Designing an antibody Fv against a bacterial DUF3630 family protein

The site on this bacterial DUF3630 family protein mixes oil and charge. Its strands expose tryptophans and small aliphatic side chains among arginines and acids, and the adjoining loops set aromatic rings beside aspartates. An antibody has to cover the nonpolar surface without burying polar groups that have no partner.

The target sequence is: MNIYQVRLDKEAVSLAIRGDIDVDRFDDFAEPLAVALDCRVLERQWGADRHQWLLDFEGCRLWLNFEFYGDVAWLASDREEDLEVLEFLASLLKPLIREEQP

The starting Fv is: VH: EVQLVESGGGLVQPGGSLRLSCAASGFTFSEYGYNWVRQAPGKGLEWVGEIRLILLFVTTHYAESVKGRFTISRDDSKNSLYLQMNSLKTEDTAVYYCARDPYRFSGSRLSSVGEAPWGQGTTVTVSS VL: DIVMTQTPLSLSVTPGQPASISCKSSQSLESKGMAIRLNWVLQKPGQSPQRLIYEASKRASGVPDRFSGSGSGTDFTLKISRVEAEDVGVYYCMQDKKPKTFGQGTKLEIK

The predicted pose of the binder on its target:
Amino acid sequence: MNIYQVRLDKEAVSLAIRGDIDVDRFDDFAEPLAVALDCRVLERQWGADRHQWLLDFEGCRLWLNFEFYGDVAWLASDREEDLEVLEFLASLLKPLIREEQP
Amino acid sequence: EVQLVESGGGLVQPGGSLRLSCAASGFTFSEYGYNWVRQAPGKGLEWVGEIRLILLFVTTHYAESVKGRFTISRDDSKNSLYLQMNSLKTEDTAVYYCARDPYRFSGSRLSSVGEAPWGQGTTVTVSS
Amino acid sequence: DIVMTQTPLSLSVTPGQPASISCKSSQSLESKGMAIRLNWVLQKPGQSPQRLIYEASKRASGVPDRFSGSGSGTDFTLKISRVEAEDVGVYYCMQDKKPKTFGQGTKLEIK
């Protein structure tokens, strides 16, 4: 699992994660990510245009989405109060950020 | 009415630079990704590169033939897409089209749309 | 890069007759649970390209139902049930699962 950038979008209540993500092997990225975030994976879903996993962080439910157009996964919540959780989760990922090779 | 209009094409010498623009109207520019596609005289379509905006990340990808020489950018405040072309070669001679993706990103959601407009094209000629 | 190979490269059809164009990809365009990223694009004489089919089988807005796309894995087909004069042009398949690539094109002409 390689992560190159992490950004919190407060208006979207979403934590965006850019990394090496293979759409055909999404679990090779998402399973280690869930471990690094100290989340349980409750559901693994997919639709016509993305992967969607339901994660649980200490009772806080977050959707992990991946769409392959932008090489970006994102954790989303419908609740603004979950911004504090997303800020904390971002802090857990920051030590894992690597330099991207050209 | 949904429109994309390219401009900035012209005659340039090998090794020179040129910047193409693509002006968008009739839709929310920031919700979409965009492509540059070119067509050399009498030839088929060739993808040049793409630009996406997802949750504050701007990502770009390029065809191998233009990597390191071309740069795609977007200015969402001007509803405009750009192609900066450097170190131009005669094989870069083509009509250049901008095209919008058939996918909309809004409210942290990606959805399919059936409309994927193309511009009319702008001609770039690279010769001495 | 995923190479897209079209057959035939040229097609001459009597009006009212069916037409079929094949497209093969060098790698599978399937992803588990996701749409197949295969598109068909038409460029009519003197015009900009226009998208006909996306996600292998979905018609774009305004495209007549005589156009249909099918296929899976590495093998895809565009069918025109009854060719009309306005269908003249060059047809391209294009994948957008990886950095986009086009087929060589198939020129459709009316006999």

Nothing here has been assayed: the structures and all effects on binding are a model's predictions. Antibody residues are labelled VH or VL and numbered sequentially along each chain, and unlabelled residues belong to the target.

At the start, CDR-H2 lays VH Ile54, VH Leu55 and VH Phe57 across the strands, CDR-H3 reaches Trp74 and Arg50, and CDR-L1 sits among Asp24, Ala48 and Phe68. Each mutant is made from the incumbent, the best design so far, and compared with it.

1. VH Ile54 to Glu in CDR-H2, together with VL Ser31 to Asp in CDR-L1, is predicted to bind far worse. In the incumbent, the isoleucine rests on Val72 and Trp74, and the serine hydrogen-bonds to Asp24. The mutant cannot be placed reliably, so its contacts are unknown. A carboxylate on a nonpolar patch and another facing an aspartate are both plausible liabilities, but their effects cannot be separated. The starting design stays.

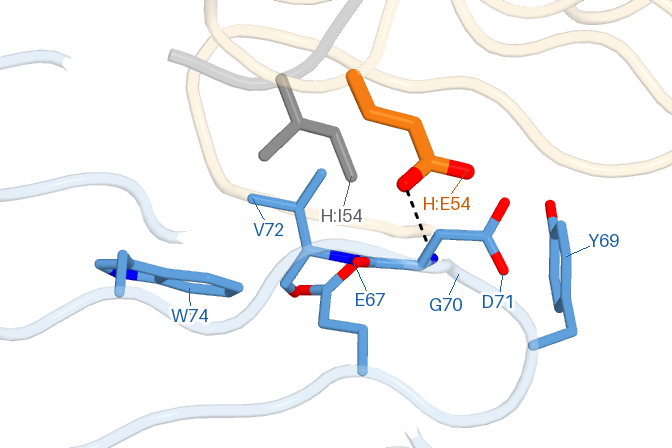
VH Ile54 to Glu near Tyr69, Val72 and Trp74, with the old side chain gray, the new one orange and target residues blue. Dashes in these pictures mark polar contacts in a single prediction; the description keeps to bonds found in a majority of the models.

2. VH Leu56 to Gly in CDR-H2, with VH Ser111 to Tyr in CDR-H3, ranks better, and both edits are carried forward. The leucine lies against Arg7 and Asp9 and makes a backbone hydrogen bond to Arg7. Glycine only grazes Arg7, but neighbouring VH Leu55 now supplies a backbone bond to it, perhaps because the loop bends more freely. The tyrosine finds no steady partner where serine brushes Asp49 and Arg50, and VH Leu110 loses its backbone bond to Arg50. Neither edit can be credited alone.

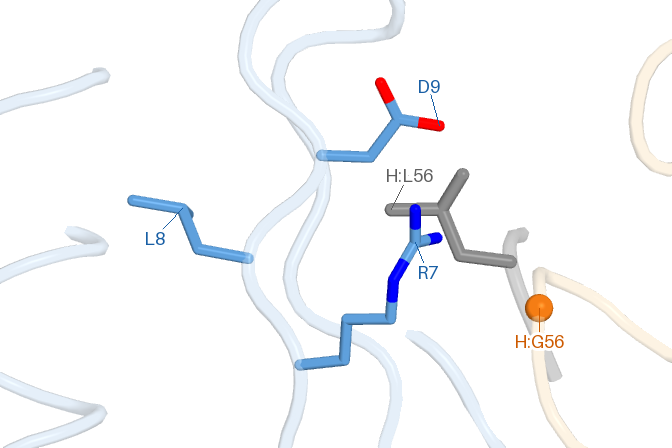
VH Leu56 to Gly beside Arg7, Leu8 and Asp9.

3. VH Leu110 to Asn in CDR-H3 comes out ahead in the prediction and becomes the incumbent. Leucine contacts Glu67, Phe68 and Tyr69, with a backbone bond to Glu67, whereas asparagine hardly reaches Arg50. The gains appear next door: VH Ser108 bonds to Arg50 through its backbone, VH Arg109 meets Trp63, and VH Tyr111 meets Ala48. The benefit probably comes from the whole loop settling differently.

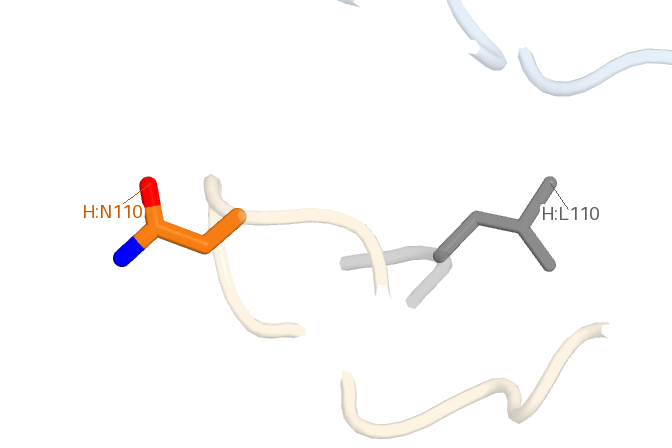
VH Leu110 to Asn, with the old binder laid onto the new pose and no target residue close enough to draw.

4. VH Arg109 to Phe in CDR-H3 ranks about level with the incumbent and is not kept. The ring preserves the contact with Trp63 and adds Ala76, while VL Lys98 gains a salt bridge to Asp24. Arginine and phenylalanine can both lie against an indole, which may make them interchangeable here. The additional contacts bring no evident advantage.

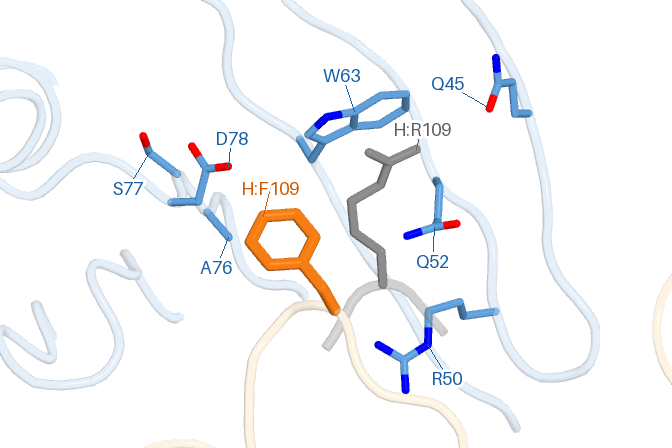
VH Arg109 to Phe among Arg50, Gln52, Trp63 and Ala76.

5. VL Met34 to Val in CDR-L1 is strongly disfavored by the calculation. Methionine extends into a pocket formed by Val23, Trp46, Ala48, Arg50, His51 and Phe68, and valine retains only Phe68. A short, branched side chain apparently cannot fill the space that a long, flexible one occupies, so methionine stays.

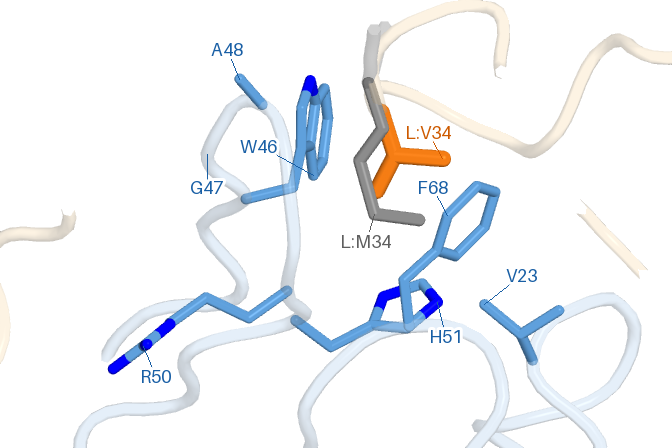
VL Met34 to Val surrounded by Val23, Trp46, His51 and Phe68.

6. VH Tyr111 to His, combined with VL Arg37 to Trp in CDR-L1, is far inferior by the score, and both are dropped. Histidine stays against Asp49 and adds a hydrogen bond to it, but gives up Ala48. Tryptophan touches only Phe68, where arginine spans Phe68 and Tyr69. The rigid indole may fit poorly, although the pairing leaves the cause open.

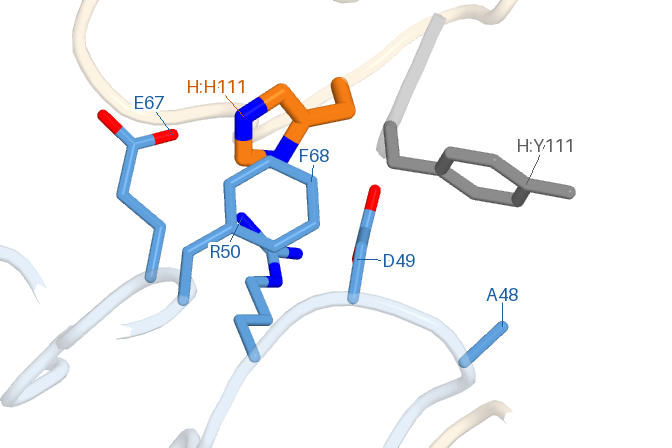
VH Tyr111 to His near Ala48, Asp49 and Arg50.

7. VL Arg37 to Ser ranks far worse. Serine makes only glancing contact with Phe68 and none with Tyr69, and VH Tyr111 slips off Ala48. This single edit suggests that arginine's long side chain covers the target's aromatic loop in a way that a small polar group cannot.

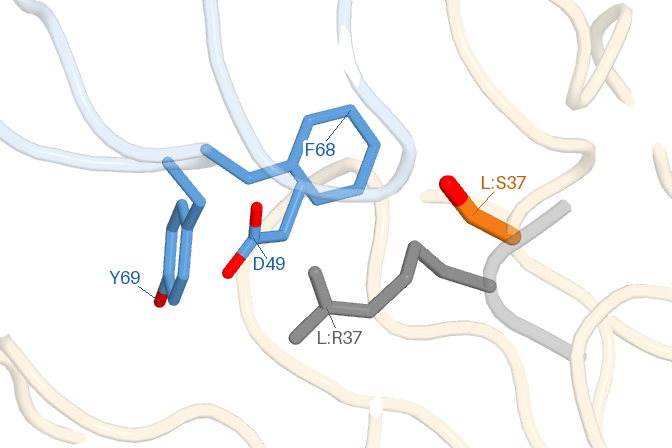
VL Arg37 to Ser beside Asp49, Phe68 and Tyr69.

8. With VL Arg37 to Ala, the mutant comes out far behind in the prediction. No trustworthy complex emerges, so there are no new contacts to inspect. A methyl group would be expected to fall short of Phe68 and Tyr69, in keeping with the serine result.

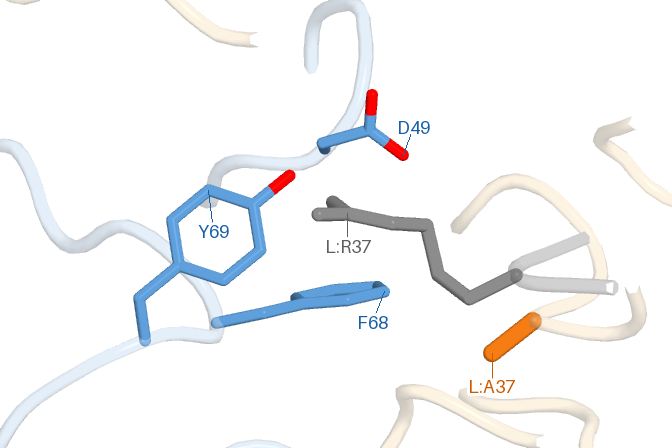
VL Arg37 to Ala shown with Asp49, Phe68 and Tyr69.

9. VL Asp96 to Tyr in CDR-L3 is predicted to bind worse. Aspartate just skims Tyr69, whereas tyrosine presses against both Phe68 and Tyr69. VH Tyr103 also gains contact with Asp49 and Phe68, and VH Tyr111 bonds to the Ala48 backbone. These added contacts do not explain the result, and the incumbent keeps its aspartate.

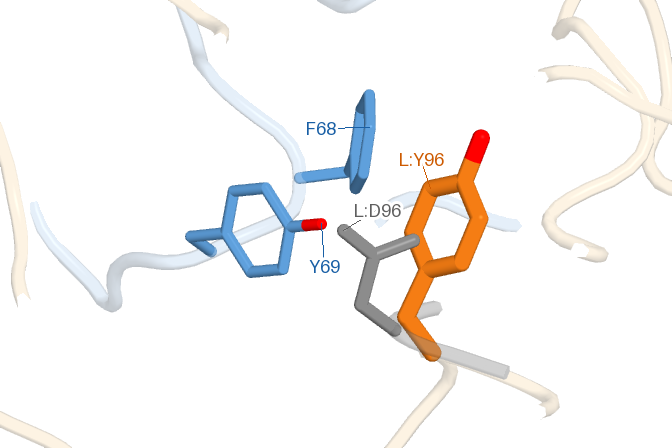
VL Asp96 to Tyr next to Phe68 and Tyr69.

10. VL Arg37 to Leu is disfavored by the calculation, though less severely than serine or alanine. Leucine holds Phe68 but loses Tyr69. Its nonpolar bulk seems to replace part of what arginine offers, and the remainder may be reach or positive charge. Arginine is retained.

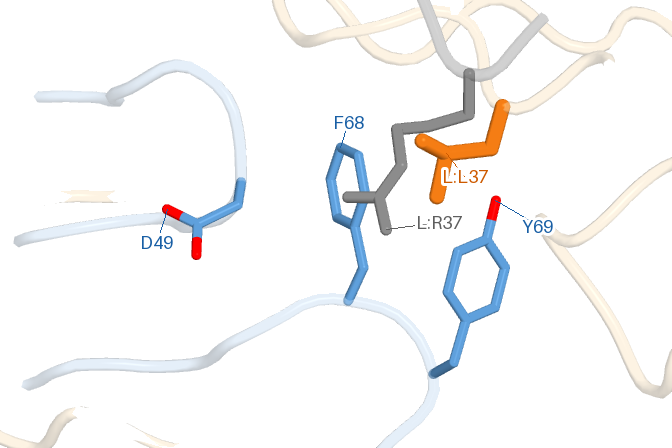
VL Arg37 to Leu alongside Asp49, Phe68 and Tyr69.

11. VL Ser31 to Thr is superior by the score and gives a new incumbent. Threonine keeps the hydrogen bond to Asp24 and leans on Val23, where serine leans on Phe68. Elsewhere, VH Gly107 gains a backbone bond to Trp74 and VL Lys98 a salt bridge to Asp24. The likely advantage is an extra methyl group against nonpolar surface with the hydroxyl preserved.

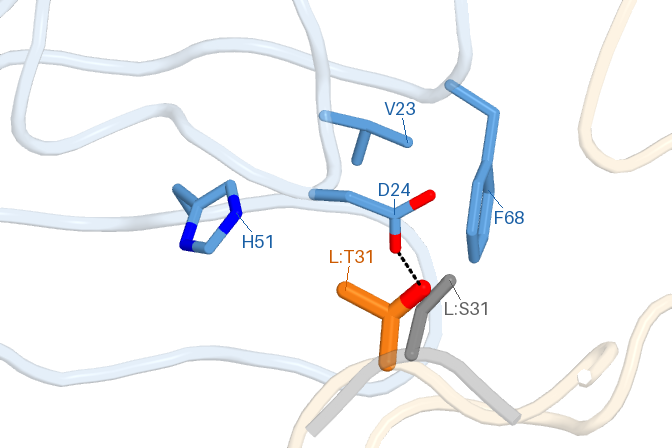
VL Ser31 to Thr among Val23, Asp24, His51 and Phe68.

12. VH Phe105 to Tyr and VH Tyr111 to Thr, both in CDR-H3, together rank worse and are discarded. The phenylalanine sits against Trp74, but its replacement leaves that ring and merely brushes Glu67. Threonine loses Ala48 while making hydrogen bonds to Asp49, Arg50 and Glu67, and the framework residue VH His61 loses its bond to Asp71. The losses may outweigh the new polar contacts, but neither edit is tested alone.

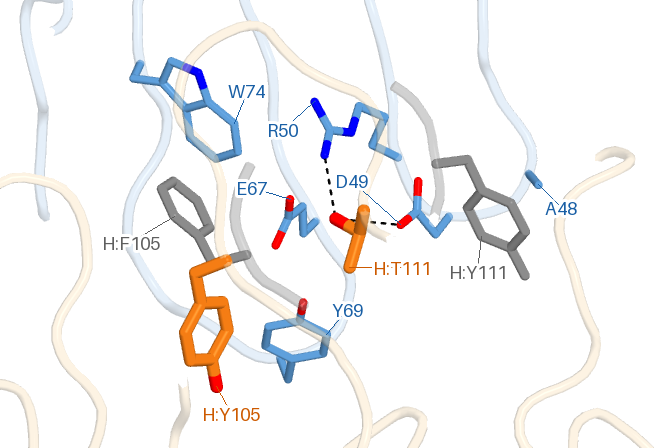
VH Tyr111 to Thr and VH Phe105 to Tyr with Asp49, Arg50, Glu67 and Trp74.

13. VL Gly33 to Ala in CDR-L1, paired with VL Asp96 to Leu, is predicted to bind far worse. Both turn faint contacts into firmer ones, alanine with Trp46 and leucine with Tyr69. However, VL Thr31 lets go of Val23 and Asp24, and VH Glu50 loses its hydrogen bond to Tyr69. Gains elsewhere, including a salt bridge from VL Arg37 to Asp24, do not compensate. Either edit might displace its neighbours, and neither is kept.

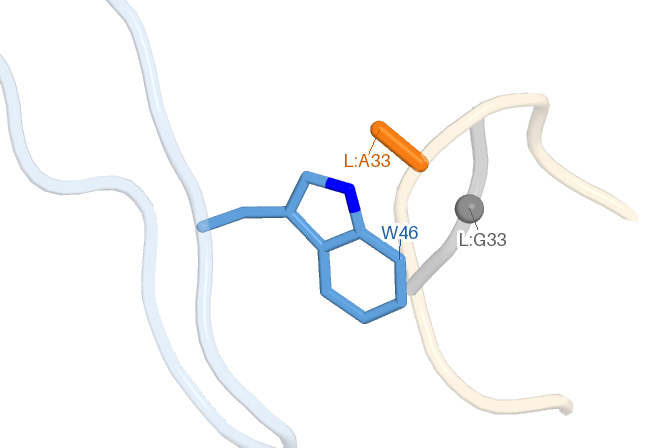
VL Gly33 to Ala beside Trp46, with the old binder laid onto the new pose.

14. VH Tyr111 to Ser comes out ahead in the prediction and is kept, restoring the starting residue. Tyrosine rests on Ala48 and Asp49, whereas serine hydrogen-bonds to Asp49 and Arg50 and adds a backbone bond to Asp49. VH Arg109 gains a backbone bond to Arg50, and VH Asn110 now touches Gly47 and bonds to the Ala48 backbone. The same serine scarcely engages the target in the starting design, so its value seems to depend on the intervening edits.

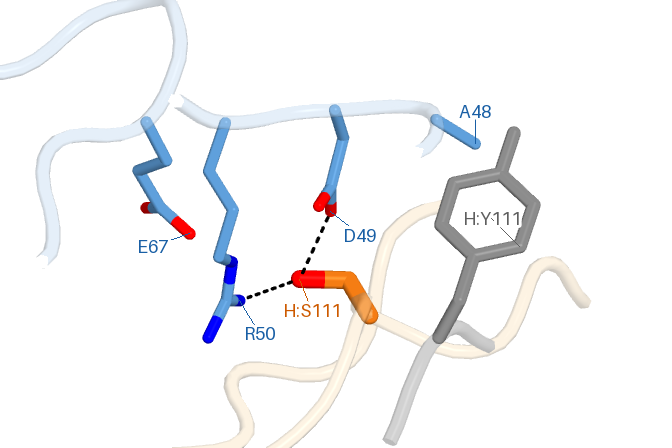
VH Tyr111 to Ser near Ala48, Asp49, Arg50 and Glu67.

The best design overall carries VH Leu56 to Gly, VH Leu110 to Asn and VL Ser31 to Thr. It is predicted to bind far better than the start, and its interface is modelled with confidence.

Its sequence is: VH: EVQLVESGGGLVQPGGSLRLSCAASGFTFSEYGYNWVRQAPGKGLEWVGEIRLILGFVTTHYAESVKGRFTISRDDSKNSLYLQMNSLKTEDTAVYYCARDPYRFSGSRNSSVGEAPWGQGTTVTVSS VL: DIVMTQTPLSLSVTPGQPASISCKSSQSLETKGMAIRLNWVLQKPGQSPQRLIYEASKRASGVPDRFSGSGSGTDFTLKISRVEAEDVGVYYCMQDKKPKTFGQGTKLEIK

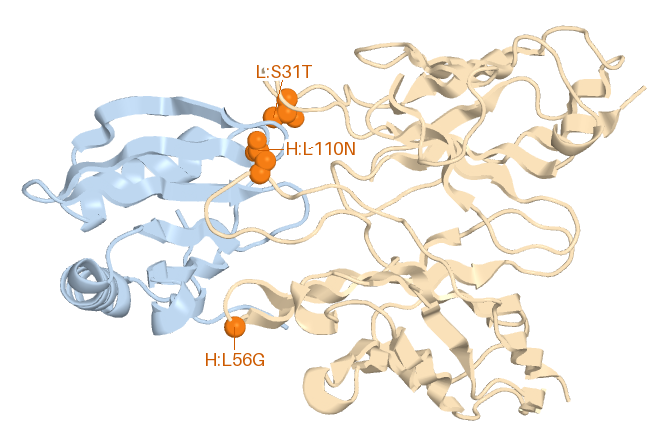
The whole final complex, with the target pale blue, the binder pale orange and side chains that differ from the start as orange spheres.

On the target's strands, the favored models keep a nonpolar cover: VH Ile54, VH Leu55 and VH Phe105 around Trp74, and VH Phe57 over Ala16 and Val72. That evidence is mainly structural, since none of these is edited alone. Along the stretch from Gly47 to Arg50, the predictions favor compact polar residues, asparagine at VH 110 and serine at VH 111, in a loop that also bonds through its backbone. Glycine is accommodated at VH 56, and VH 109 accepts arginine or phenylalanine.

In VL, the predictions favor threonine at 31 to engage Val23 and Asp24, a long, flexible methionine at 34 between Trp46, His51 and Phe68, and arginine at 37 against Phe68. VL Lys97 and VL Lys98 complement the acidic loop around Asp24. The predictions argue against shortening VL 34 or VL 37 and against bulky replacements for VL Asp96, even when these add contacts. More tentatively, because the edits come as a pair, they also argue against acids at VH 54 and VL 31.